Substitutions in a nanobody against a Rhodococcus DUF7352 domain-containing protein

The target is a DUF7352 domain-containing protein from Rhodococcus: MSLHHENQRAAAGGYPAQPARTGRAVGRTNIEITDTVTVELPARSRLLHVAPCRQNPDTHIDVWFEFPDQPTPMRVHTFHIEGTGHPLVDDALYVGTAVCPNGLVWHVYLDASTTSVQ

The starting nanobody, numbered sequentially along its chain: QVQLQESGGGLVQAGGSLRLSCAASERTFSLLTMGWFRQGPGKEREFAAAINDDGSDTYYADSVKGRFTISRDNDKNTVYLQMNSLKPDDTAVYYCAATNQWLYPGVYYEGLYKYWGQGTQVTVSS

All structures and binding effects here are computed predictions, not measurements.

1. The first mutant carries p.Tyr109Arg in the binder's CDR3, where tyrosine only grazes target Pro71. The result is a predicted gain, making this the best design so far. Arginine rests against target Phe67 and hydrogen-bonds to the backbone of Pro68, Asp69 and Gln70, while binder Asn100 adds a bond to target Thr29. The long side chain probably brings its guanidinium donors within reach of exposed carbonyls.

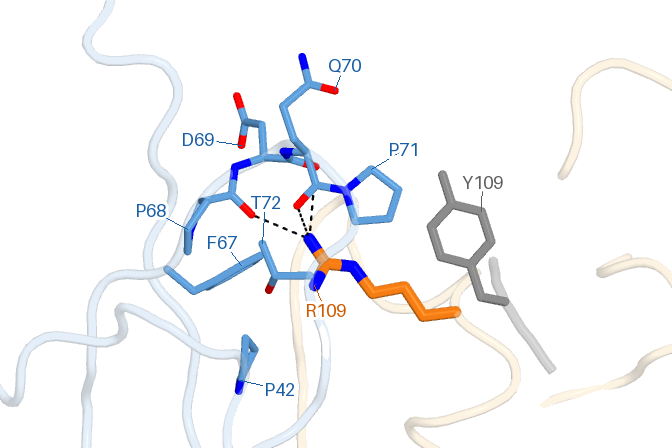
Binder p.Tyr109Arg near target Phe67, Pro68, Asp69 and Gln70, with the old side chain gray, the new one orange and target residues blue. Here and below, any dashes link polar atoms that lie close in one sampled model; a bond that most other predictions lack is treated as absent in the text.

2. Next come p.Gln101Pro and p.Glu110Pro in CDR3. Gln101 lies against target Thr29 and hydrogen-bonds to the backbone of Glu40; binder Glu110 makes no lasting contact. Predicted affinity decreases sharply, and no reliable placement emerges. Proline cannot supply glutamine's side-chain bond, and either proline might distort the loop, so the cause is unresolved.

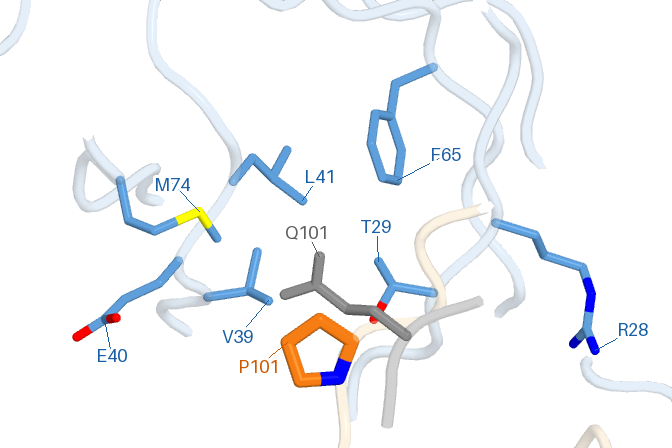
Binder p.Gln101Pro near target Thr29 and Glu40.

3. In CDR2, p.Asp53Ser accompanies p.Asp54Glu. Asp53 forms a salt bridge with target Arg28, and Asp54 rests on target Gln55. This mutant is a poorer predicted binder. Ser53 only brushes Arg28 and Gln55, while Glu54 takes over the salt bridge and still contacts Gln55. Binder Ser30 loses its backbone bond to Gln55. Relocating the charge pair apparently fails to compensate, though the substitutions cannot be judged separately.

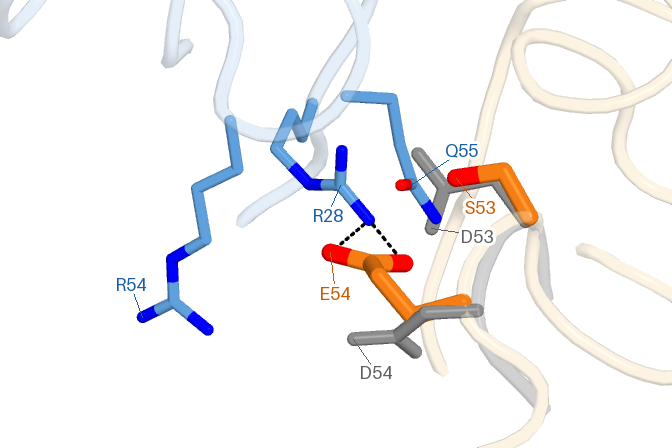
Binder p.Asp53Ser and p.Asp54Glu near target Arg28, Arg54 and Gln55.

4. The substitution p.Leu103Ser changes a CDR3 residue nestled against target Phe65 and Phe67. It is computed to be unfavorable, and the binding geometry becomes uncertain. A small polar side chain presumably cannot cover these rings as leucine does.

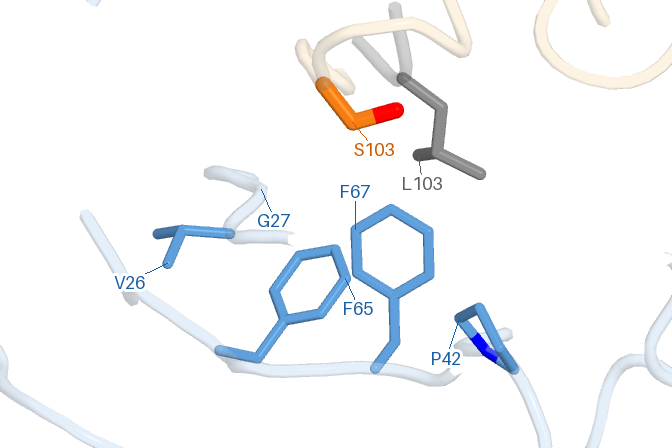
Binder p.Leu103Ser near target Phe65 and Phe67.

5. In CDR1, p.Leu31Ile alters a residue that contacts target Asn30, Asn56 and His60 and bonds to Asn30 through its backbone. The mutant is predicted to bind more weakly. Isoleucine keeps these contacts and adds target Cys53, but binder Ser30 loses its backbone bond to target Gln55, and binder Arg109 leaves target Phe67. Branching closer to the backbone may shift how the nanobody sits.

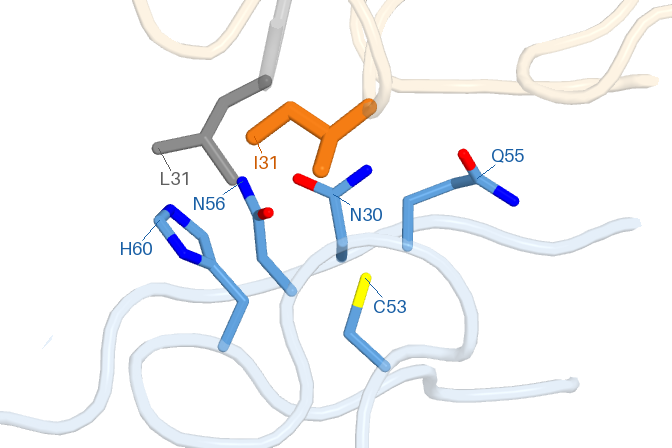
Binder p.Leu31Ile near target Asn30, Cys53, Asn56 and His60.

6. With p.Leu103Trp, the leucine against target Phe65 and Phe67 becomes a large aromatic residue. A large predicted loss follows, with no dependable model of the complex. The indole is probably too bulky, suggesting that fit matters here as well as hydrophobicity.

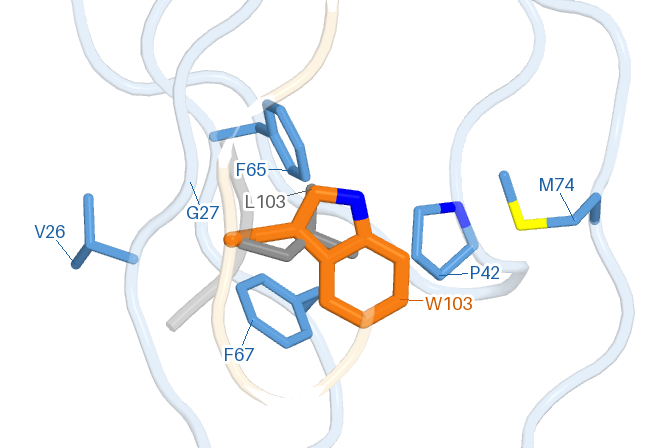
Binder p.Leu103Trp near target Phe65 and Phe67.

7. This mutant combines p.Pro105Val and p.Arg109Ser in CDR3. Pro105 lightly touches target Ala25 and Asp69, while Arg109 contacts target Phe67 and bonds to the backbone from Pro68 to Gln70. It is a much poorer predicted binder and cannot be placed reliably. Serine is likely too short to replace arginine's bonds, but valine may also contribute.

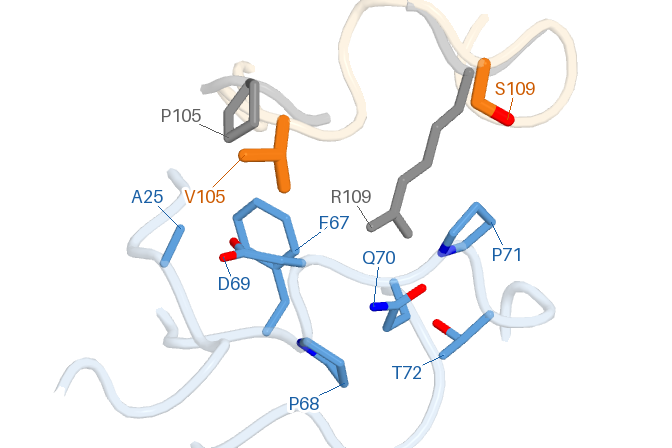
Binder p.Pro105Val and p.Arg109Ser, overlaid on the earlier design's pose, near target Ala25, Phe67 and Asp69.

8. The substitution p.Arg109Lys keeps the positive charge on the residue that engages target Phe67 and the Pro68 to Gln70 backbone. Predicted affinity decreases. Lysine merely skims Gln70, so charge alone seems insufficient. Arginine's flat guanidinium can spread hydrogen bonds along a backbone in a way that lysine's amine cannot.

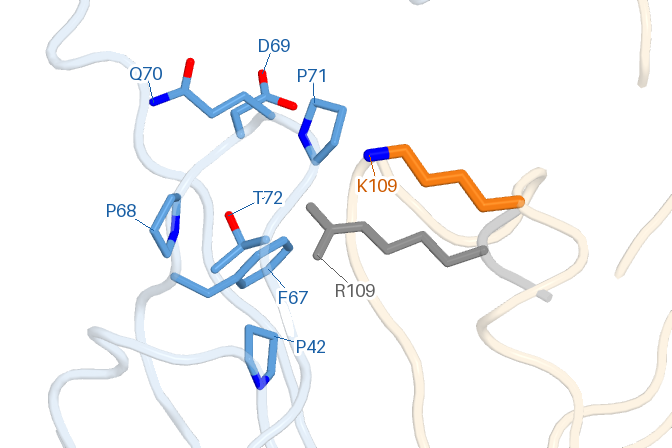
Binder p.Arg109Lys near target Phe67, Pro68, Asp69 and Gln70.

9. Adjacent CDR3 residues change in p.Trp102Tyr and p.Leu103Tyr. Trp102 pairs backbone to backbone with target Arg28, and Leu103 sits against target Phe65 and Phe67. The combination is computed to be strongly unfavorable, leaving the complex poorly defined. Tyrosine at 102 could in principle keep a backbone bond, so crowding at 103 is plausible, although this mutant does not isolate it.

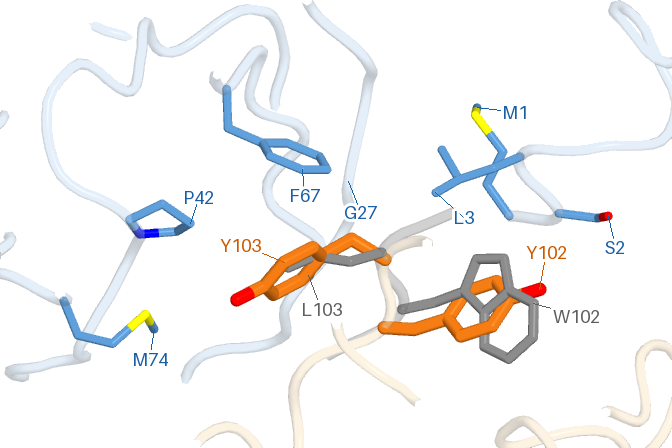
Binder p.Trp102Tyr and p.Leu103Tyr near target Gly27, Pro42 and Phe67.

10. In p.Leu103Phe, a phenyl ring replaces the leucine facing target Phe65 and Phe67. The outcome is a predicted loss, milder than with tryptophan, and the placement is again uncertain. Serine, tryptophan and phenylalanine all fall short, which suggests that the site prefers leucine's size and branched shape.

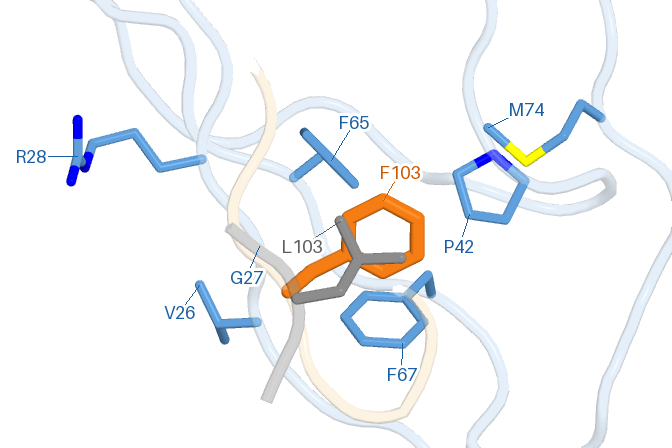
Binder p.Leu103Phe, overlaid on the earlier design's pose, near target Phe65 and Phe67.

11. The substitution p.Gln101Glu changes the CDR3 amide that rests on target Thr29 and bonds to the backbone of Glu40. The mutant is predicted to bind far more weakly, and no convincing arrangement is found. Glutamine probably donates its bond to a carbonyl. Glutamate, like proline, lacks that donor, and it also brings negative charge near an acidic residue.

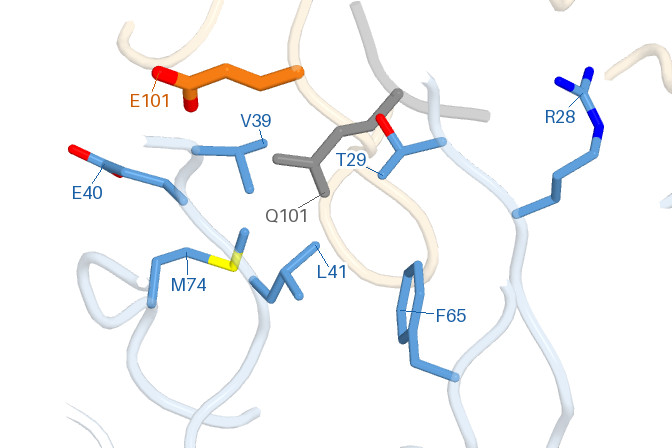
Binder p.Gln101Glu near target Thr29 and Glu40.

12. Here p.Asp54Gly in CDR2 joins p.Leu103Tyr in CDR3. Asp54 contacts target Gln55, and Leu103 contacts target Phe65 and Phe67. Predicted affinity decreases steeply, with no trustworthy geometry. The result fits the poor tolerance of rings at 103, but glycine's share is unknown.

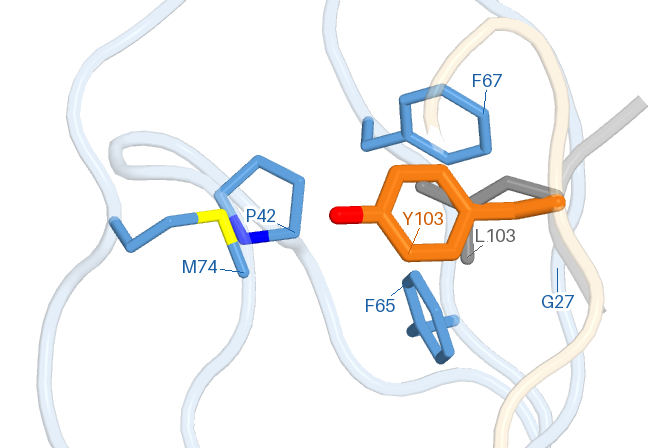
Binder p.Leu103Tyr near target Phe65 and Phe67.

13. The CDR3 substitutions p.Tyr108Leu and p.Gly111Arg affect residues that only graze target Asp69 and Met74, respectively. Together they give a large predicted loss and an uncertain placement. Such light contacts do not explain the result. The loop may need glycine's flexibility or small size at 111, but neither substitution is tested alone.

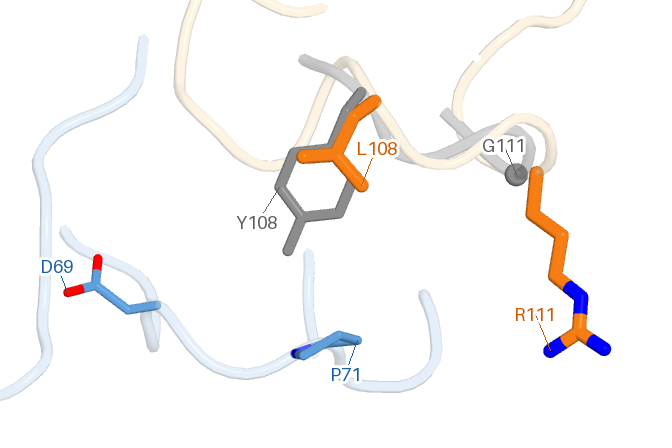
Binder p.Tyr108Leu and p.Gly111Arg, overlaid on the earlier design's pose, near target Asp69 and Pro71.

14. With p.Pro105Gly, CDR3 changes at the proline that brushes target Ala25 and Asp69. The mutant is predicted to bind more tightly and becomes the best design so far, retaining Arg109. Glycine makes no persistent contact, but neighboring Tyr104 gains a backbone-to-backbone bond with target Val26. Freeing the backbone probably lets CDR3 extend the strand-like pairing between binder Trp102 and target Arg28.

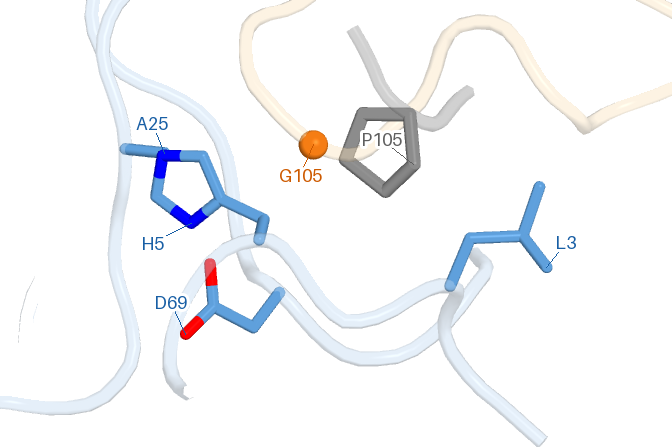
Binder p.Pro105Gly near target Ala25 and Asp69.

15. This mutant adds p.Asn100His and p.Tyr108Gly in CDR3. Asn100 hydrogen-bonds to target Thr29 and Asn30, while Tyr108 lightly touches target Met1, Ser2, Asp69 and Pro71. The pair is computed to be favorable and is carried forward. His100 rests on and bonds to Asn30 but gives up the bonds to Thr29, and Gly108 has no stable contact. Binder Ser30 also loses its packing against target Gln55 and its bond to Asn56. Histidine's packing or a more flexible loop could help, but the contacts do not explain the gain or assign it to either substitution.

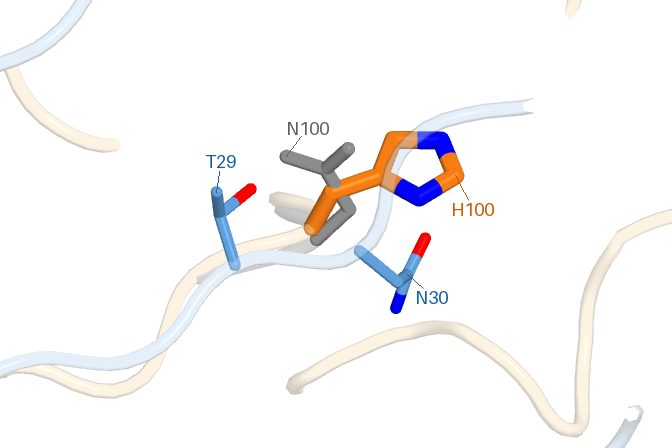
Binder p.Asn100His near target Thr29 and Asn30.

The best design overall carries p.Asn100His, p.Pro105Gly, p.Tyr108Gly and p.Arg109 in place of the starting tyrosine. It is a far better predicted binder than the starting nanobody, with moderate confidence in its modelled interface.

Its sequence is: QVQLQESGGGLVQAGGSLRLSCAASERTFSLLTMGWFRQGPGKEREFAAAINDDGSDTYYADSVKGRFTISRDNDKNTVYLQMNSLKPDDTAVYYCAATHQWLYGGVGREGLYKYWGQGTQVTVSS

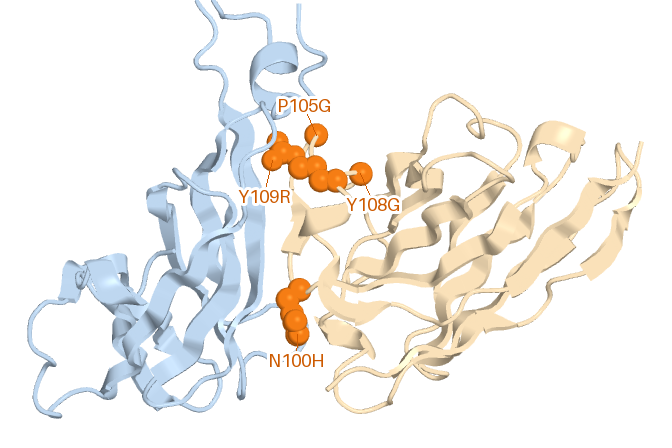
The whole final complex, with the target pale blue, the binder pale orange and side chains that differ from the start as orange spheres.

The predictions favor a CDR3 that pairs its backbone at 102 and 104 with target Arg28 and Val26, helped by glycine at 105. They favor a neutral amide at binder 101 for the target's Glu40 backbone, leucine at 103 against target Phe65 and Phe67, and arginine at 109 for target Phe67 and the Pro68 and Asp69 backbone. Binder Leu31 covers target Asn30, Asn56 and His60, and binder Asp53 pairs with target Arg28. Histidine at 100 and glycine at 108 are supported only as a pair.

The predictions disfavor glutamate at binder 101, serine or aromatic rings at 103, lysine at 109 and isoleucine at 31. Moving the CDR2 salt bridge, introducing prolines at both 101 and 110, and combining leucine at 108 with arginine at 111 also bring predicted losses.